# Reshaping a nanobody against a DUF86 protein

The target is a DUF86 domain-containing protein. Its binding site combines helices and loops, with hydrophobic side chains lying among charged ones. All structures and binding effects described here are computed predictions, not measurements.

Target sequence: MRDNKLYLKDILDAMSAIERFVEGVDFENFKNNDEKSSAVIKKFEIIGEAAKNIPEDIRQMYPDVPWKEMSMFRDKLVHFYFGMKYEIIWATIKDVIPQLKPVIRKILDDLEAGK

Starting binder, a 126-residue nanobody: QVQLVESGGGLVQAGGSLRLSCAVSGRTFSSLSMGWFRQAPGKEREFVAGINSRGGSTYVADSAKGRFTISRDNAKNSVYLQMDSLKPEDTALYYCAAGEQSSGTVLPLDIWYDYWGQGTQVTVSS

This is the structural model for those sequences.
Amino acid sequence: MRDNKLYLKDILDAMSAIERFVEGVDFENFKNNDEKSSAVIKKFEIIGEAAKNIPEDIRQMYPDVPWKEMSMFRDKLVHFYFGMKYEIIWATIKDVIPQLKPVIRKILDDLEAGK
Amino acid sequence: QVQLVESGGGLVQAGGSLRLSCAVSGRTFSSLSMGWFRQAPGKEREFVAGINSRGGSTYVADSAKGRFTISRDNAKNSVYLQMDSLKPEDTALYYCAAGEQSSGTVLPLDIWYDYWGQGTQVTVSS
């Protein structure tokens, strides 16, 4: 339980960092900024690795979270390495992160309350 | 195999409404997450709306938010896209898509959808 809080904090921190990295940035500038796009990809790798460490019993308690897809997204990024799909990364930043971040925060709050 | 057949497209004047339907063949419909994507000529295919397998969560792209509503009917193995307040910018080929993911969160990315229909044309005239 204590180690699970650390992984959830890692996920939240990575999501927050991604949001900061792209603040005020449009897709063309994101795509053409190797430093920024590489930093975002690294944060998605951190999210995926942390998600793999969340125990099955917690995953089953929160089935609305796409735990499998979070873990697979890192693997998907590796598979696209030759012709990386910046469109996929950008859509995840804009359309998935805002949905998941509050849910991950709620899970962490539940665990801190001893539930 | 899972098969998706879209219907309900057509020509409509701006401000009008259309309802798209997607009939899903197969016994796995209740385990499928469903989505609508669209592709205008010369543009990349984009997410429009999605609904999780249980029907409890939906997500609509910003360009369609407040105007389009996705729903599903598990008894009829069908998913629907109600499109209101249509604009010429909504003109596109609309695709129904299905993924075998059963998560509660709608994932608005084509990489998570394994099955695709042939599409139905929506044309909005000014």
């Amino acid at each position: 339980m204590r180690d699970n809080k650390l992984y959830l904090k890692d996920i939240l921190d990575a999501m927050s960092a991604i949001e900061r990295f792209v603040e005020g940035v449009d897709f063309e500038n994101f795509k053409n900024n190797d430093e920024k796009s590489s930093a975002v990809i690294k944060k998605f790798e951190i999210i995926g690795e942390a998600a793999k460490n969340i125990p099955e019993d917690i995953r089953q308690m929160y089935p609305d979270v796409p735990w499998k897809e979070m873990s697979m997204f890192r693997d998907k990024l590796v598979h696209f390495y030759f012709g990386m799909k910046y469109e996929i990364i950008w859509a995840t930043i804009k359309d998935v992160i805002p949905q998941l971040k509050p849910v991950i925060r709620k899970i962490l709050d539940d665990l801190e309350a001893g539930k | 195999q899972v098969q998706l057949v879209e219907s309900g497209g057509g020509l409509v004047q701006a401000g009008g409404s259309l309802r798209l339907s997607c009939a899903v063949s197969g016994r796995t419909f209740s385990s499928l997450s469903m989505g609508w994507f669209r592709q205008a000529p010369g543009k990349e295919r984009e997410f429009v709306a999605g609904i999780n397998s249980r029907g409890g969560s939906t997500y609509v792209a910003d360009s369609a938010k407040g105007r389009f509503t996705i729903s599903r009917d598990n008894a009829k193995n069908s998913v629907y896209l109600q499109m209101d307040s249509l604009k010429p910018e909504d003109t596109a080929l609309y695709y129904c898509a299905a993924g075998e993911q059963s998560s509660g969160t709608v994932l608005p990315l084509d990489i998570w959808y394994d099955y695709w229909g042939q599409g139905t044309q929506v044309t909005v005239s000014s």

Numbering is sequential along each chain and follows no antibody scheme. The binder engages mainly through its CDR3 loop, helped by CDR2.

## Leucine 107 to tyrosine and proline 108 to threonine

In CDR3, Leu107 rests on target Pro66 and Glu69, and Pro108 on target Asp95 and Val96. After both replacements, does the nanobody bind more or less avidly?

Far less avidly, the prediction suggests. No reliable pose emerges, so the two effects cannot be separated. Added bulk and lost loop rigidity are both plausible causes.

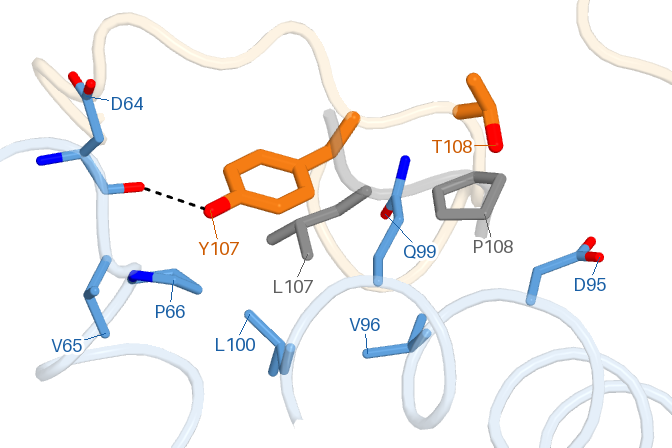
Leucine 107 to tyrosine and proline 108 to threonine, with old side chains gray, new ones orange, and target residues, including Pro66, Asp95 and Val96, blue. In every panel, a dashed line is a polar contact in that particular model; the description keeps to bonds found in a majority of the models.

## Leucine 107 to asparagine

Does a polar asparagine compromise binding where the binder's Leu107 meets target Pro66 and Glu69?

Yes, predicted binding is severely compromised, and the nanobody cannot be placed with confidence. An amide probably makes a poor substitute for leucine against the nonpolar proline ring.

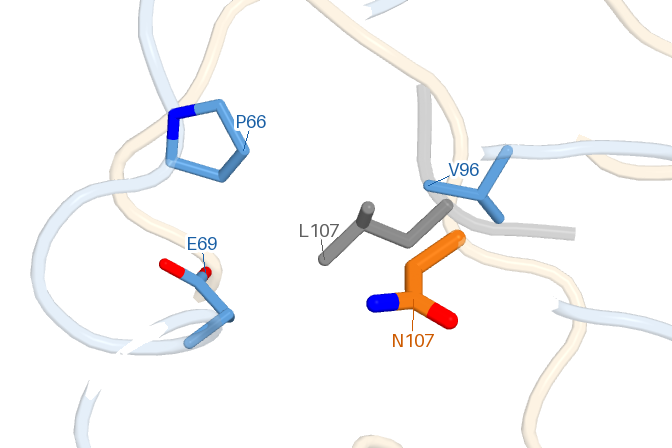
Leucine 107 to asparagine, beside target Pro66, Glu69 and Val96.

## Threonine 105 to aspartate and leucine 109 to tyrosine

Binder Thr105 hydrogen-bonds to the target's Asp64 backbone and touches its Pro66, Gln99 and Leu100, while binder Leu109 lies against target Ala91 and Thr92. Is this mutant likely to gain or lose affinity?

It is expected to lose a great deal, and its pose is uncertain. Burying a charge near target Leu100 could be costly, as could pushing a large ring against the helix.

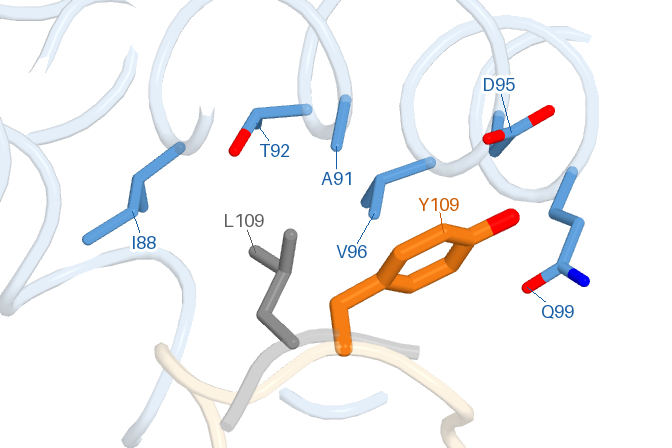
Leucine 109 to tyrosine, near target Ile88, Ala91 and Thr92.

## Tryptophan 112 to tyrosine

The binder's Trp112 spans Glu69, Met72, Phe73 and Lys76 on a target helix. In the model, does tyrosine tighten or loosen the complex?

It loosens the modelled complex, leaving no dependable pose. A single ring presumably covers this broad patch less well than tryptophan's fused pair.

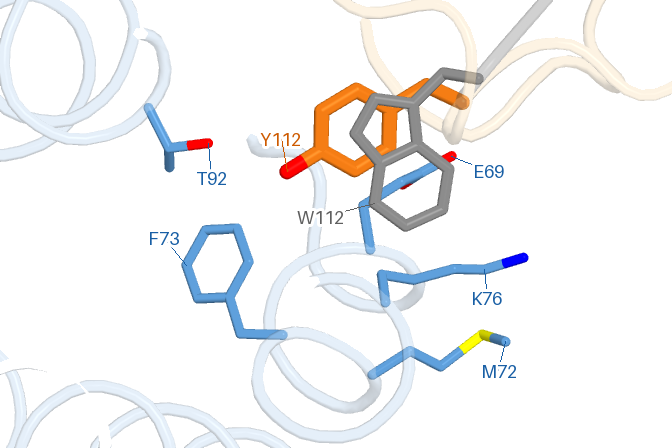
Tryptophan 112 to tyrosine, with target Glu69, Met72, Phe73 and Lys76.

## Leucine 109 to valine

With valine replacing binder Leu109, which contacts target Ala91 and Thr92, is binding more or less avid?

More avid, by prediction, and this mutant becomes the running best. Val109 keeps the contact with target Ala91 but gives up Thr92. A shorter side chain may let the loop settle more comfortably, though the contacts alone do not explain the gain.

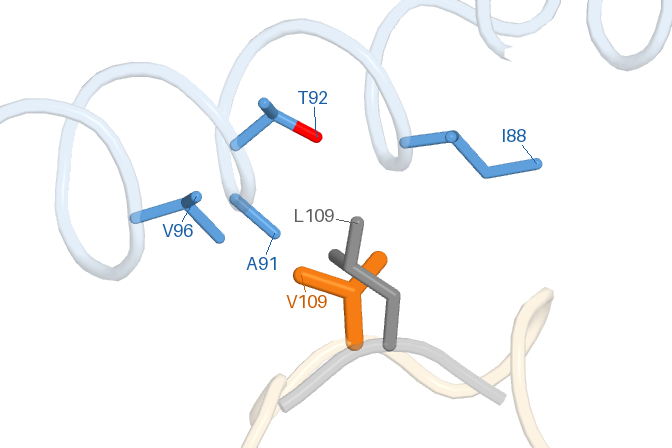
Leucine 109 to valine, near target Ile88, Ala91 and Thr92.

## Threonine 105 to methionine

In the running best, Thr105 touches target Leu100 and hydrogen-bonds to the target's Asp64 backbone through both its own backbone and its hydroxyl. Does methionine compromise binding?

No, it strengthens predicted binding and is carried forward. Met105 keeps the backbone bond and lies across target Pro66, Gln99 and Leu100. The wider packing of this flexible, nonpolar side chain apparently outweighs the lost hydroxyl bond.

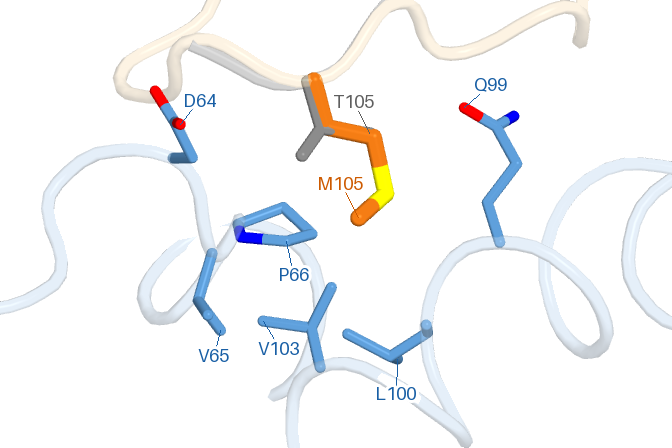
Threonine 105 to methionine, among target Asp64, Pro66, Gln99 and Leu100.

## Glutamine 101 to proline and methionine 105 to arginine

Binder Gln101 only grazes target Glu69, whereas binder Met105 bonds to target Asp64 and covers Pro66, Gln99 and Leu100. Is affinity likely to rise or fall?

It is predicted to fall sharply. Pro101 makes no lasting contact. Arg105 forms a salt bridge with target Asp64 and a hydrogen bond with Gln99, but loses the backbone bond and the packing against target Pro66 and Leu100. Binder Gly104 also loses its bond to target Pro63. The new polar contacts seem unable to repay this disruption, which either replacement could cause.

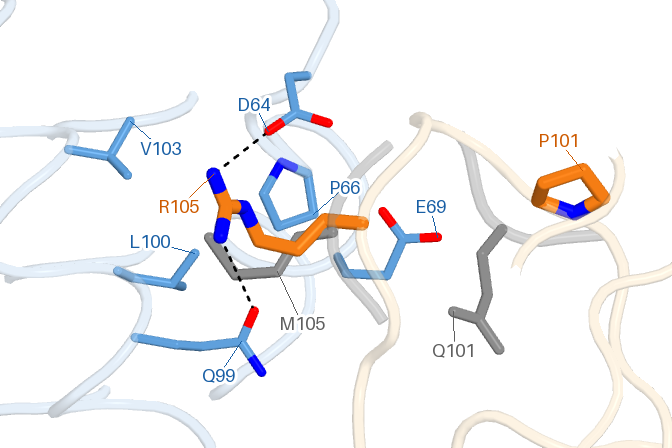
Methionine 105 to arginine and glutamine 101 to proline, with target Asp64, Glu69 and Gln99.

## Isoleucine 111 to lysine

Binder Ile111 nestles among target Phe73, Lys76, Phe80 and Ile88. Does lysine tighten or loosen the modelled complex?

It loosens it greatly, and no trustworthy pose is computed. The likely cost is placing a positive charge in a mostly hydrophobic pocket, next to the target's own Lys76.

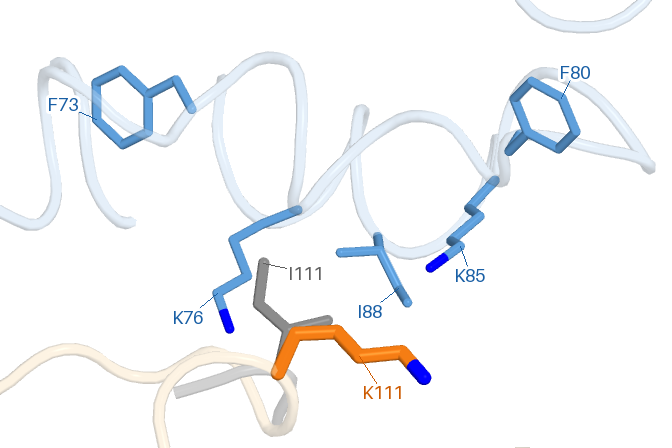
Isoleucine 111 to lysine, among target Phe73, Lys76, Phe80 and Ile88.

## Serine 103 to valine

Binder Ser103 leans on Pro66 in a target loop. With valine here, does the nanobody bind more or less avidly?

Less avidly, the model suggests. Val103 still touches that proline, but neighbouring Gly104 loses its backbone hydrogen bond to target Pro63. The branched side chain may hinder the shape needed to pair the two backbones.

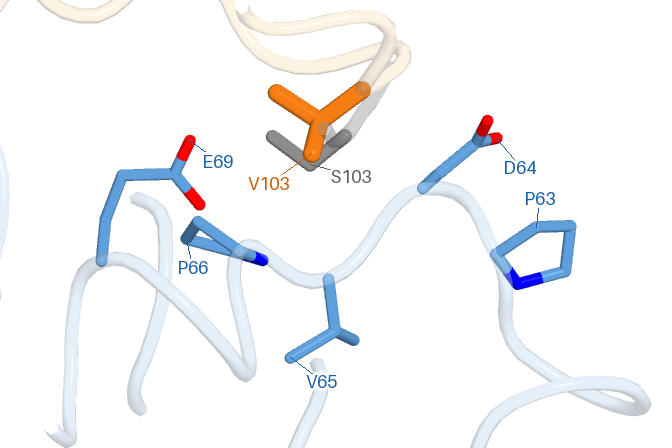
Serine 103 to valine, beside target Pro63, Asp64 and Pro66.

## Serine 103 to glycine

Is binding compromised if binder Ser103 instead becomes glycine, leaving no side chain to meet target Pro66?

No, predicted binding strengthens, and glycine joins the running best. Gly103 merely brushes the target, but binder Gly104 gains a backbone hydrogen bond to target Asp64. Backbone freedom seems to matter more here than side-chain packing.

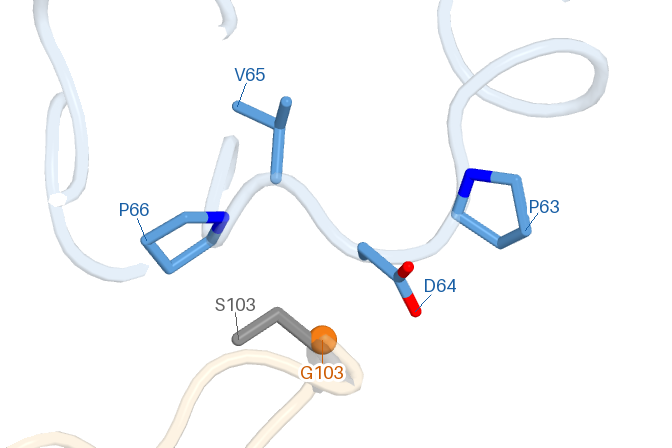
Serine 103 to glycine, beside target Pro63, Asp64, Val65 and Pro66.

## Glycine 103 to proline and valine 109 to proline

Binder Gly103 skims the target loop around Asp64, and binder Val109 now contacts target Ile88 and Ala91. Is a mutant with proline at both likely to gain or lose affinity?

It is expected to lose affinity. Pro109 meets target Ala91, Thr92 and Val96, but Pro103 hardly reaches target Pro63, and binder Gly104 loses its bonds to target Pro63 and Asp64. Stiffening at position 103 could explain this, although neither proline is tested alone.

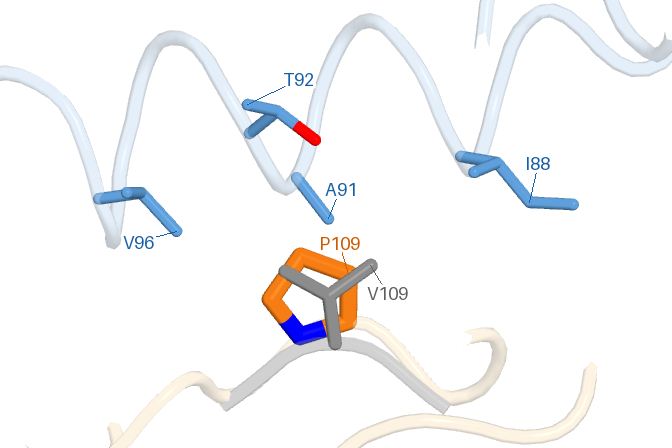
Valine 109 to proline, near target Ala91, Thr92 and Val96.

## Glycine 55 to leucine

Gly55, in the binder's CDR2, has no stable contact with the target. In the model, does leucine tighten or loosen the complex?

It loosens the modelled complex. Leu55 makes only glancing contact with target Asp64, while binder Leu107 slips off target Val96. The added bulk may disturb the fit without finding a hydrophobic partner.

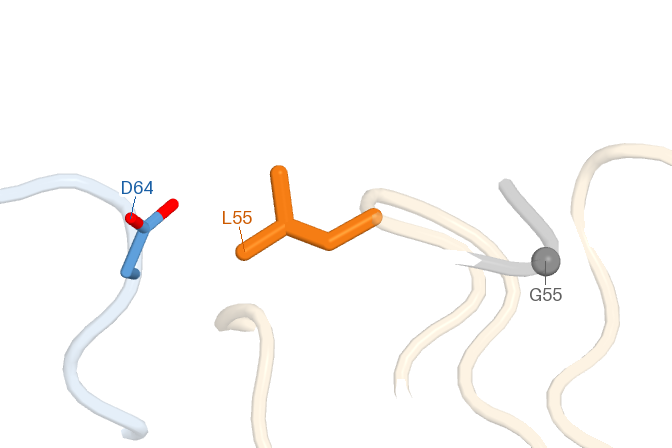
Glycine 55 to leucine near target Asp64, with the old binder laid onto the new pose.

## Valine 106 to leucine and leucine 107 to asparagine

The backbone of binder Val106 hydrogen-bonds to target Gln99, and binder Leu107 sits against target Pro66, Glu69 and Val96. After both replacements, is binding more or less avid?

Far less avid, by prediction, with no convincing pose. Asparagine 107 was already very damaging alone, so it probably suffices to explain the loss. The effect of Leu106 remains unknown.

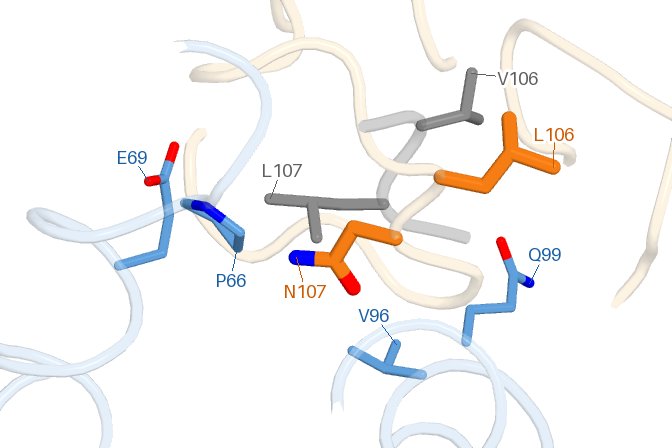
Leucine 107 to asparagine and valine 106 to leucine, with target Pro66, Val96 and Gln99.

## Tyrosine 59 to alanine and serine 102 to glycine

Binder Tyr59 hydrogen-bonds to target Asp95 and rests on Gln99. Binder Ser102 touches target Lys68 and bonds to Glu69 through both backbone and hydroxyl. Does trimming both compromise binding?

Yes, predicted binding is compromised. Ala59 loses steady contact, and Gly102 keeps only the backbone bond. Binder Arg54 gains a salt bridge to target Asp64, and binder Glu100 a backbone bond to target Lys68, but these apparently cannot compensate. Either trimmed side chain may matter.

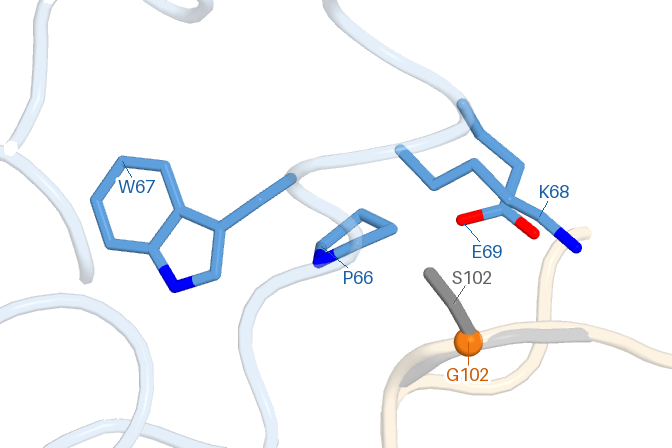
Serine 102 to glycine, beside target Lys68 and Glu69.

## Glutamine 101 to arginine

Binder Gln101 lies just within reach of the target's negatively charged Glu69. Is the arginine mutant likely to gain or lose affinity?

It is predicted to lose affinity. Arg101 does form a salt bridge with that glutamate, but binder Ser102 loses its hydrogen bonds to it and its contact with target Lys68. The new pairing seems to displace a more valuable one.

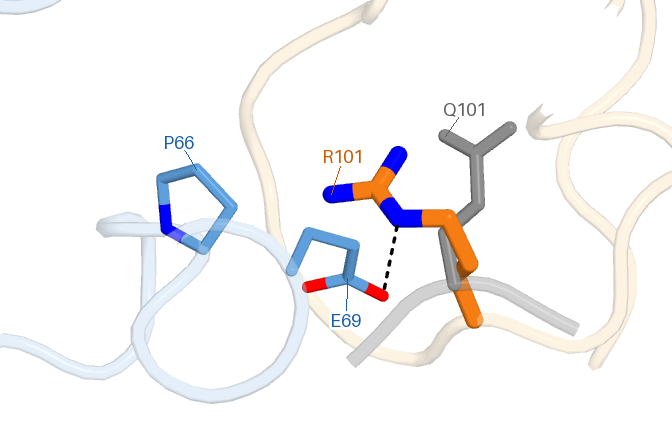
Glutamine 101 to arginine, near target Pro66 and Glu69.

## Serine 57 to arginine and aspartate 110 to serine

Ser57 in CDR2 makes no consistent target contact, and Asp110 in CDR3 scarcely meets target Ile88. Do these replacements tighten or loosen the modelled complex?

They tighten it in the model, and both are kept. Arg57 lies against target Asp64 and forms a salt bridge with it, while Ser110 stays at the fringe of target Ile88. The bridge is a plausible cause, but removing the binder's negative charge at position 110 may also help.

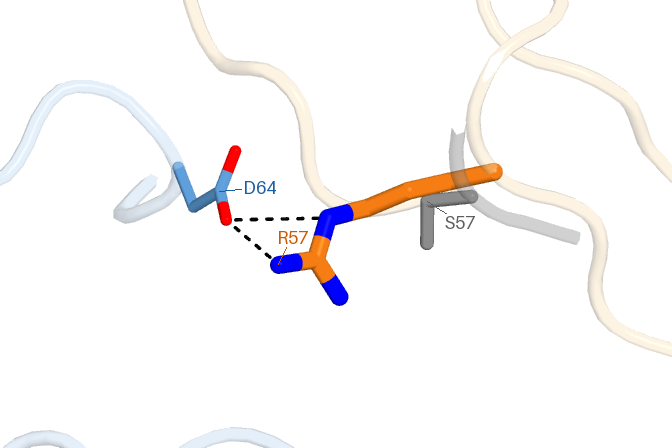
Serine 57 to arginine, beside target Asp64.

## What does this target want from a binder?

The overall best design combines serine 57 to arginine, serine 103 to glycine, threonine 105 to methionine, leucine 109 to valine and aspartate 110 to serine. It is predicted to bind far better than the starting nanobody, with a confidently modelled interface.

Final sequence: QVQLVESGGGLVQAGGSLRLSCAVSGRTFSSLSMGWFRQAPGKEREFVAGINSRGGRTYVADSAKGRFTISRDNAKNSVYLQMDSLKPEDTALYYCAAGEQSGGMVLPVSIWYDYWGQGTQVTVSS

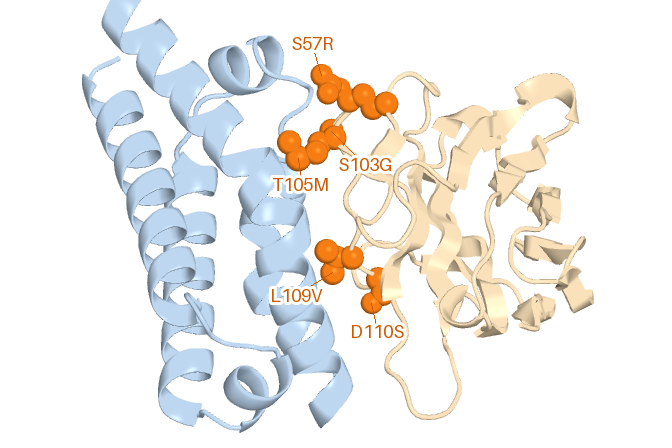
The whole final complex, with the target pale blue, the binder pale orange and side chains that differ from the start as orange spheres.

The predictions favor a hydrophobic face on CDR3: Met105 against target Pro66 and Leu100, Leu107 against target Pro66 and Val96, Ile111 beside target Phe73 and Phe80, and a broad Trp112 over target Met72 and Phe73. Smaller residues are preferred at two binder positions, with valine at 109 facing target Ala91 and glycine at 103 apparently helping Gly104 pair with the target's backbone.

Around this core, the favored design pairs binder Arg57 with target Asp64, binder Tyr59 with target Asp95, and binder Ser102 with target Glu69, though none of these binder positions is varied alone.

The predictions argue against asparagine at binder position 107, lysine at 111, a smaller ring at 112, branching at 103 and leucine at 55. Less certainly, because the evidence comes from paired replacements, they disfavor charge at 105 and proline at 103. A new salt bridge appears worthwhile only where it leaves the existing packing and hydrogen bonds in place.